Q: What is the target, and where does the binder sit on it?

A: The target is the chemotaxis protein CheY from Salinivirgaceae. The binder, an antibody Fv, is modelled against a helical face, neighbouring loops and a cluster of aspartates. Structures and binding outcomes alike come from predicting and scoring complexes, not from measurement.

Q: Here is the target sequence: MLINLLIIDDDIFFRELLKDILIEYPVQLYEASNGDEGLDILKQEPIHVVITDIIMPEKEGLESIIEIIQKYPGVKILAVSGGGSDGSVHYLEMAKSLGAHETMAKPFDQNELIEKLNRLTNNKITPEI

And here is the starting Fv: VH: QVQLVQSGAEVKKPGASVKLSCKASGYTRTFLVIHWVRQAPGQSLEWLGWILINSGSTQYSQKFQDRVTITRDTSARTSYMELSSLRSGDTAVYFCARPENYFYPQGFAYWGKGTLVTVSS VL: DIQMTQSPDSLAVSLGERATINCKSSQSLFSSKYNTNLLAWYQQKPGQPPKVLIYWASKRASGVPDRFSASGSGTDFTLTISSLQAADVAVYYCHQYVSYPWTFGQGTKVEIK

Computed backbone of the complex, before any changes:
Amino acid sequence: MLINLLIIDDDIFFRELLKDILIEYPVQLYEASNGDEGLDILKQEPIHVVITDIIMPEKEGLESIIEIIQKYPGVKILAVSGGGSDGSVHYLEMAKSLGAHETMAKPFDQNELIEKLNRLTNNKITPEI
Amino acid sequence: QVQLVQSGAEVKKPGASVKLSCKASGYTRTFLVIHWVRQAPGQSLEWLGWILINSGSTQYSQKFQDRVTITRDTSARTSYMELSSLRSGDTAVYFCARPENYFYPQGFAYWGKGTLVTVSS
Amino acid sequence: DIQMTQSPDSLAVSLGERATINCKSSQSLFSSKYNTNLLAWYQQKPGQPPKVLIYWASKRASGVPDRFSASGSGTDFTLTISSLQAADVAVYYCHQYVSYPWTFGQGTKVEIK
């Protein structure tokens, strides 16, 4: 009944914000601060959805997408890119071409996040009431 | 529009504690972050930490983490900041503040008017 | 902790003239994640809370007059008031929000000459 959701982002505030948004939804949250930590969690837990920032130090986010798709083909991926005036849009396009199932640019609103997660889970993260 | 309403001035003796409040009025979203920042007389600003009002999650400045506790009342949309073991160097105006948008880092667009805390013997 | 150093500590400028304030950080404020510098500028008048003027090193906050502009990257940043008005007499602070603890410069007082 709970969706197991892994957040991979090196920004502590952003991870806490996502947890705060999702607190009233039927999800079990896991978190990682980098791609290697996220892959360790994927080995040990039955993760259904990964939310990963693709712009982390180095190119760790894009490399993580490739490995997840190869090793965990049942896991759905929402790739997230930070703001700024240039570069971030093409990273989202690259993530999609590498096999990310949904993409989302920062900034986004709560409704956009929930809509994309529901597309990935066949509407299993709507609130009970 | 959005306003951050802070509690009134406090006078305390060294060694006491103080608990200040910051209420977000006019806010309609389901989540809210509040930052606490202080300013000693004639000095610069000093960040104390933040709290997410819905979950209660916090991040503290390492300098203050042993003496500061930031809490909230979610239904009242209010954050509290408690500073213990007060000393004269804690005399300052204590502000609460928040960014306009939560989904990426930016400066603080909204500030409370501040609460003066005076620590004197 | 990232140290933020402003210069000058105080500045006297004639009405209508340009005021320039510098801010230097001990570490780069550039975020590759957001492809920008995580630095804000604030104006503070006596007895008032700070008011944000600039975020992301160069982007003017809503409602801030065009005479305020800012530039810089990495460790060196500048706030410019192109034509000083009486209402611009205040203390100005830079603020980094790239790493915890978030830190502020010591402030620059701007006065009319």

How are residues identified?

A: Numbering is sequential along each chain, not an antibody scheme. Binder residues carry VH or VL; all others are the target's. Each mutant is built on and compared with the working design, the best so far.

Q: What does VH Asn54Leu + VL Tyr34Phe do?

A: VH Asn54 hydrogen-bonds to the backbone of Asp20, while VL Tyr34 hydrogen-bonds to Asp11 and rests against Gly82. The mutant is predicted to bind worse. Its placement is too uncertain to assign contacts. Both replacements remove hydrogen-bonding groups, a plausible cost, but their effects cannot be separated.

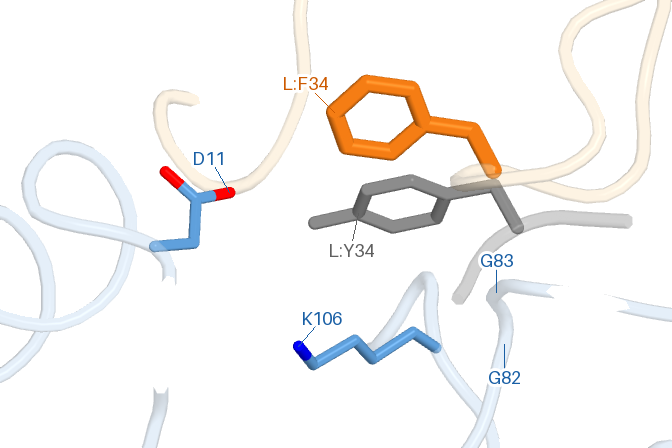
VL Tyr34Phe is shown near Asp11, Gly82 and Lys106, with the old side chain gray, the new one orange and target residues blue. In every panel, a dashed line is a polar contact in that particular model; only those that persist from model to model count as bonds in the text.

Q: And VH Phe103Val?

A: VH Phe103, in CDR-H3, lies against Leu17, Ile21 and the loop from Pro107 to Asp109. Valine is inferior by the score, and no reliable pose emerges. It may lose the ring's reach while offering no polar interaction in exchange.

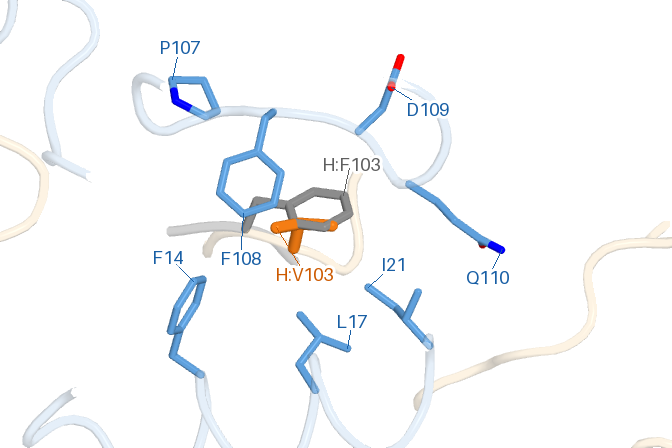
VH Phe103Val is shown with Leu17, Ile21, Pro107 and Phe108.

Q: How does VH Val33Tyr + VH Asn54Lys fare?

A: VH Val33, in CDR-H1, touches Phe13, and VH Asn54, in CDR-H2, bonds to the Asp20 backbone. Predicted binding is worse. Tyrosine might crowd Phe13, or lysine might lose the backbone bond, but there is no dependable pose to tell.

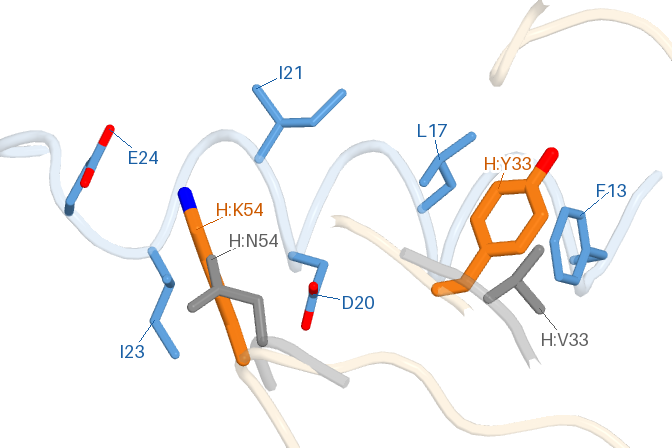
VH Val33Tyr + VH Asn54Lys is shown with Phe13, Leu17 and Asp20.

Q: What about VH Leu52Tyr + VH Ser55His?

A: Both sit in CDR-H2, where VH Leu52 contacts Phe13, Glu16 and Asp20, and VH Ser55 hydrogen-bonds to Asp20. This pair is inferior by the score. Its contacts are uncertain; larger polar rings may fit poorly around Asp20, though neither can be blamed alone.

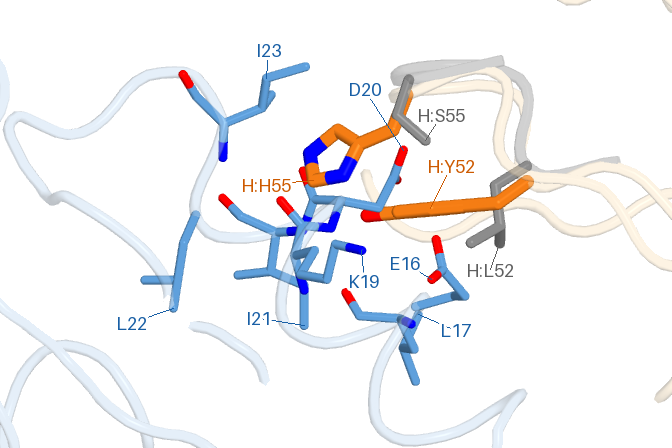
VH Leu52Tyr + VH Ser55His is laid onto the earlier design's pose beside Glu16, Leu17 and Asp20.

Q: What happens with VL Lys33Thr?

A: VL Lys33, in CDR-L1, forms salt bridges with Asp9, Asp10 and Asp53, close to the like-charged Lys106. Threonine is predicted to bind worse. The Fv cannot be placed confidently, but a short, neutral side chain presumably fails to complement the acidic cluster.

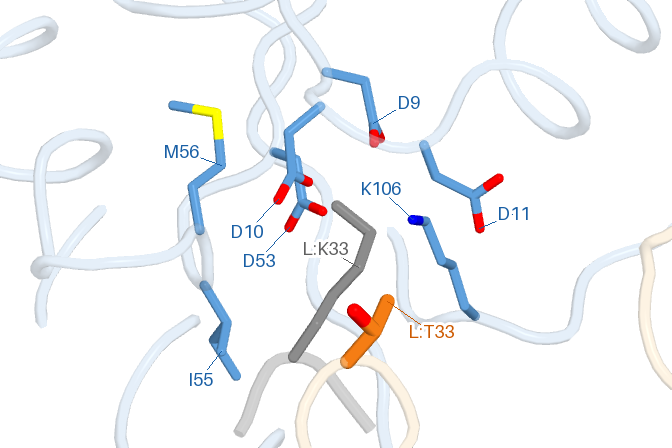
VL Lys33Thr is shown with Asp9, Asp10, Asp53 and Lys106.

Q: And VL Lys33Arg + VL Tyr100Ile?

A: VL Lys33 pairs with those aspartates, while VL Tyr100, in CDR-L3, only grazes Phe13. By the score, the mutant is inferior, and its pose is unresolved. Arginine keeps the charge, so its broader tip may fit poorly, or losing the tyrosine may be responsible.

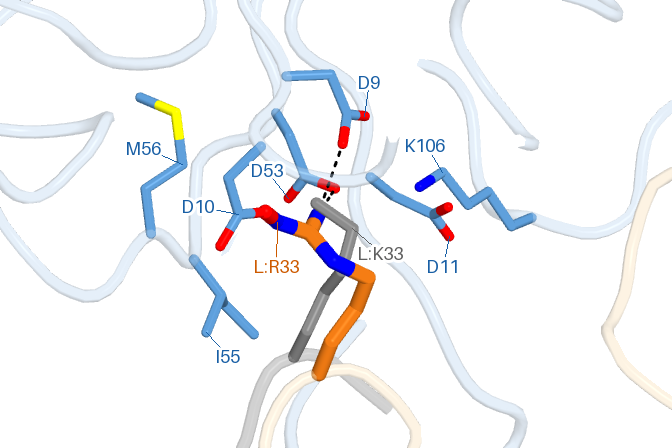
VL Lys33Arg is shown with Asp9, Asp10 and Asp53.

Q: What does VH Leu52Phe do?

A: The leucine lies along the helix at Phe13, Glu16 and Asp20. This mutant is predicted to bind better and becomes the working design. Phenylalanine keeps those contacts and adds Leu17. Elsewhere, VH Tyr102 gains contact with Phe13, and VH Ser55 loses a hydrogen bond to Asp20. The ring probably covers the helix's hydrophobic face more fully. The earlier tyrosine mutant may have suffered from its hydroxyl or from the accompanying histidine.

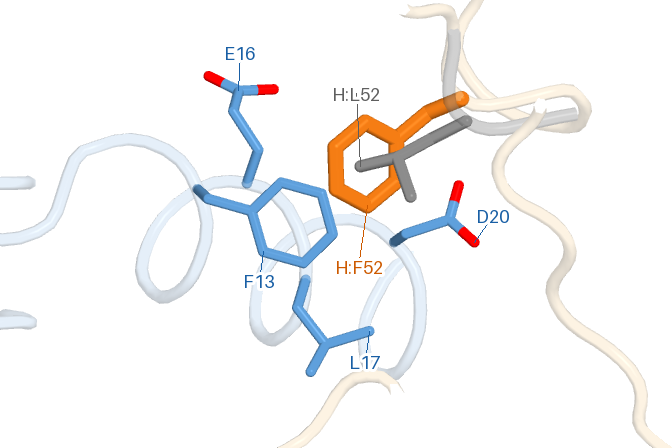
VH Leu52Phe is shown with Phe13, Glu16, Leu17 and Asp20.

Q: How about VH Pro99Leu + VH Pro105Ile?

A: Neither CDR-H3 proline touches the target consistently. The mutant is predicted to bind far worse. It has no trustworthy pose, and direct contacts do not explain the drop. Proline restricts the backbone, so one or both may hold the loop in shape.

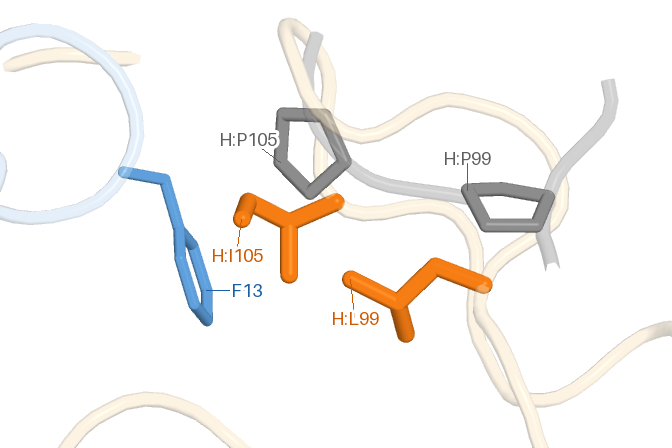
VH Pro99Leu + VH Pro105Ile is shown with Phe13.

Q: What comes of VH Arg29Tyr + VL Lys33Glu?

A: VH Arg29, in CDR-H1, has no lasting target contact, whereas VL Lys33 bridges to the aspartates. The result is inferior by the score. VH Tyr29 also stays unengaged. VL Glu33 gains a salt bridge to Lys106 and a backbone hydrogen bond with Gly83, but sits near Asp10 and Asp53, and VL Tyr34 loses contact with Gly82. Charge repulsion plausibly outweighs the gains, although that replacement is not isolated.

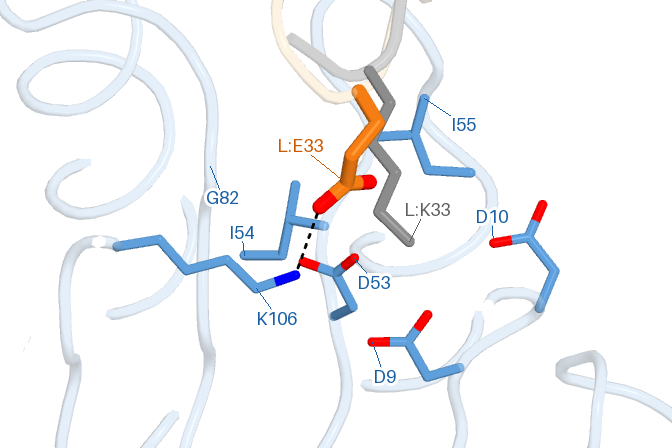
VL Lys33Glu is shown with Asp10, Asp53 and Lys106.

Q: And VH Tyr102Ser + VH Phe103Ser?

A: In CDR-H3, VH Tyr102 touches Phe13 and Leu17, and VH Phe103 touches Leu17, Ile21, Pro107 and Phe108. The mutant is superior by the score, so both serines are carried forward. VH Ser102 still meets Phe13, while VH Ser103 lies against Phe108 and hydrogen-bonds to its backbone. VH Asn101 now bonds to that backbone too, the VH Asn54 backbone bonds to Asp20, and VH Tyr104 gains contact with Gly82. Small polar residues may let the loop settle against the target's backbone, using a hydroxyl that valine lacked. The credit belongs to the pair.

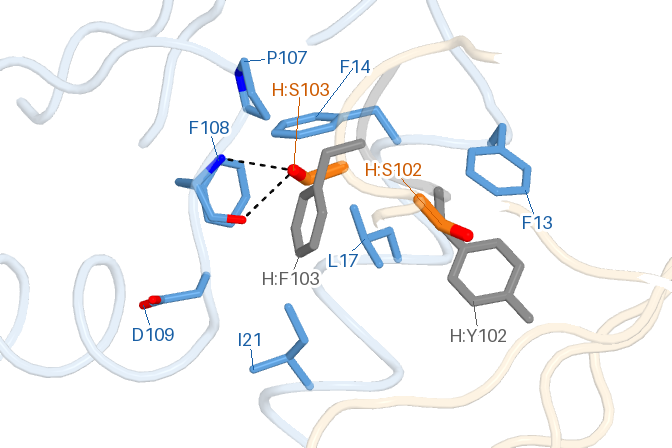
VH Tyr102Ser + VH Phe103Ser is shown with Phe13, Leu17, Pro107 and Phe108.

Q: What about VH Pro105Ile + VL Tyr34Asp?

A: VH Pro105 still has no consistent target contact. VL Tyr34, in CDR-L1, now hydrogen-bonds to Asp11 and Lys106, rests against Gly82 and Lys106, and shares a backbone bond with Gly84. The mutant is predicted to bind worse. VH Ile105 makes no stable contact, VL Asp34 only brushes Lys106 and Gly82 to Gly84, and VH Ser102 loses Phe13. Aspartate may be too short and poorly suited to acidic neighbours, but the proline replacement could also contribute.

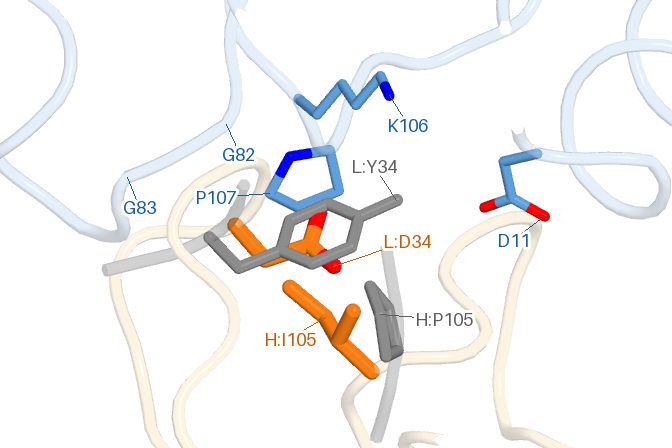
VH Pro105Ile + VL Tyr34Asp is shown with Asp11, Gly82, Lys106 and Pro107.

Q: And VH Pro105Ile alone?

A: The proline has no steady partner on the target. Isoleucine is inferior by the score. It just skims Pro107, and VH Tyr104 gains Leu17, but VH Asn101 and VH Ser103 lose their bonds to the Phe108 backbone, and VH Ser102 loses Phe13. This suggests that the proline positions its neighbours.

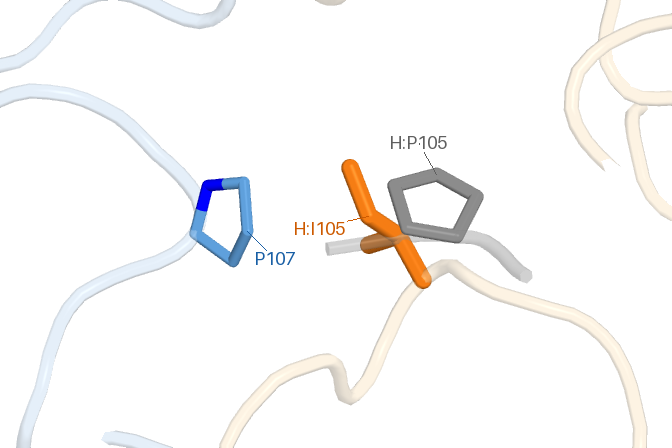
VH Pro105Ile is shown with Pro107.

Q: How does VH Tyr104Leu + VL Ser31Gln fare?

A: VH Tyr104, in CDR-H3, hydrogen-bonds to the Gly82 backbone and contacts Gly82, Lys106 and Pro107. VL Ser31, in CDR-L1, has no persistent contact. The mutant is predicted to bind better, and both replacements join the working design. VH Leu104 keeps Lys106 and Pro107 but gives up Gly82, while VL Gln31 remains unengaged. Leucine may fit that loop more easily, but the contacts do not explain the gain or show which replacement supplies it.

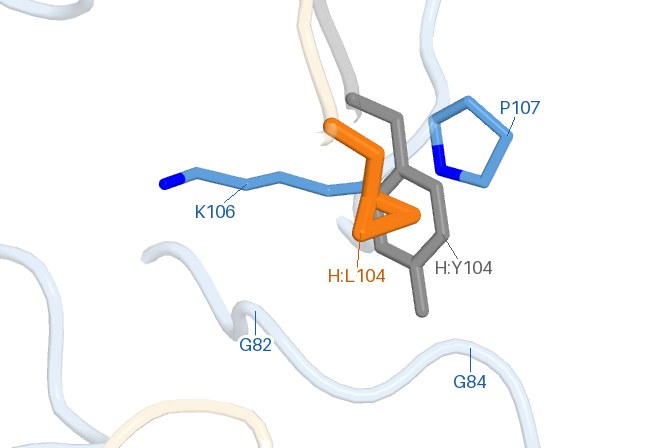
VH Tyr104Leu is shown with Gly82, Lys106 and Pro107.

Q: What does VH Val33Pro + VH Trp50Phe do?

A: VH Val33 in CDR-H1 and VH Trp50 in CDR-H2 both lean on Phe13. The pair is inferior by the score. Both new residues still touch Phe13. VH Asn54 gains a bond to the Asp20 backbone, VH Ser102 reaches Leu17 and VH Leu104 reaches Gly83, while VL Tyr34 loses Gly82. These contacts offer no clear explanation; a smaller ring or a constrained backbone might loosen the fit.

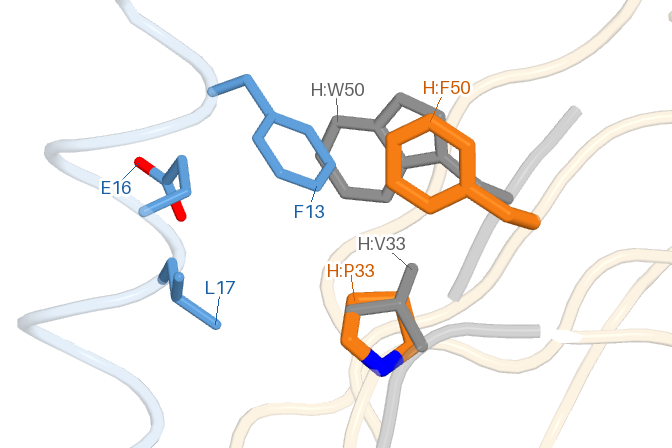
VH Val33Pro + VH Trp50Phe is shown with Phe13, Glu16 and Leu17.

Q: Which design is best overall?

A: It carries VH Leu52Phe + VH Tyr102Ser + VH Phe103Ser + VH Tyr104Leu + VL Ser31Gln. It is predicted to bind far better than the start, with moderate confidence in the modelled interface.

Its sequence is: VH: QVQLVQSGAEVKKPGASVKLSCKASGYTRTFLVIHWVRQAPGQSLEWLGWIFINSGSTQYSQKFQDRVTITRDTSARTSYMELSSLRSGDTAVYFCARPENSSLPQGFAYWGKGTLVTVSS VL: DIQMTQSPDSLAVSLGERATINCKSSQSLFQSKYNTNLLAWYQQKPGQPPKVLIYWASKRASGVPDRFSASGSGTDFTLTISSLQAADVAVYYCHQYVSYPWTFGQGTKVEIK

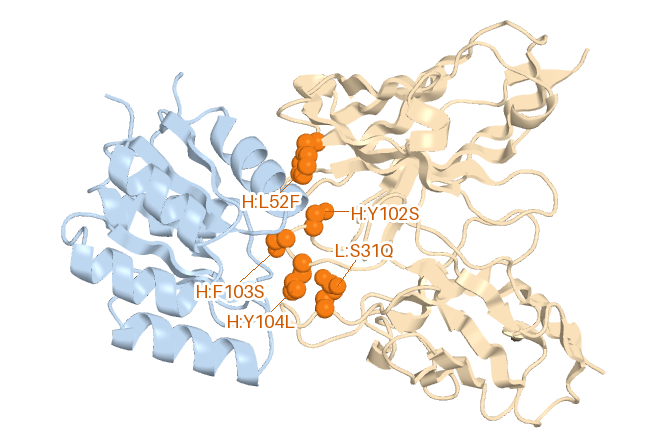
The final complex shows the target in pale blue and the binder in pale orange, with side chains that differ from the start as orange spheres.

Q: What does this target want from a binder?

A: Along the helix, the predictions favor hydrophobic cover: VH Val33 and VH Trp50 at Phe13, VH Phe52 across Phe13 and Leu17, and VH Phe31 at Leu17 and Ile21. Beside these, the small polar VH Asn54 and VH Ser55 hydrogen-bond to Asp20, and VH Ser57 to Glu16.

In CDR-H3, they favor serines together at VH 102 and 103, with VH Asn101 and VH Ser103 bonding to the Phe108 backbone. VH Leu104 lies against Lys106 and Pro107, though it is assessed only alongside VL Gln31. At the aspartate cluster they favor VL Lys33, with VL Tyr34 beside Gly82.

They disfavor threonine at VL 33, valine at VH 103 and isoleucine at VH 105, where proline seems to support the loop without touching the target. Acidic residues at VL 33 or 34, and replacing VH Asn54 or VH Pro99, also look unfavorable, though that evidence comes only from paired replacements.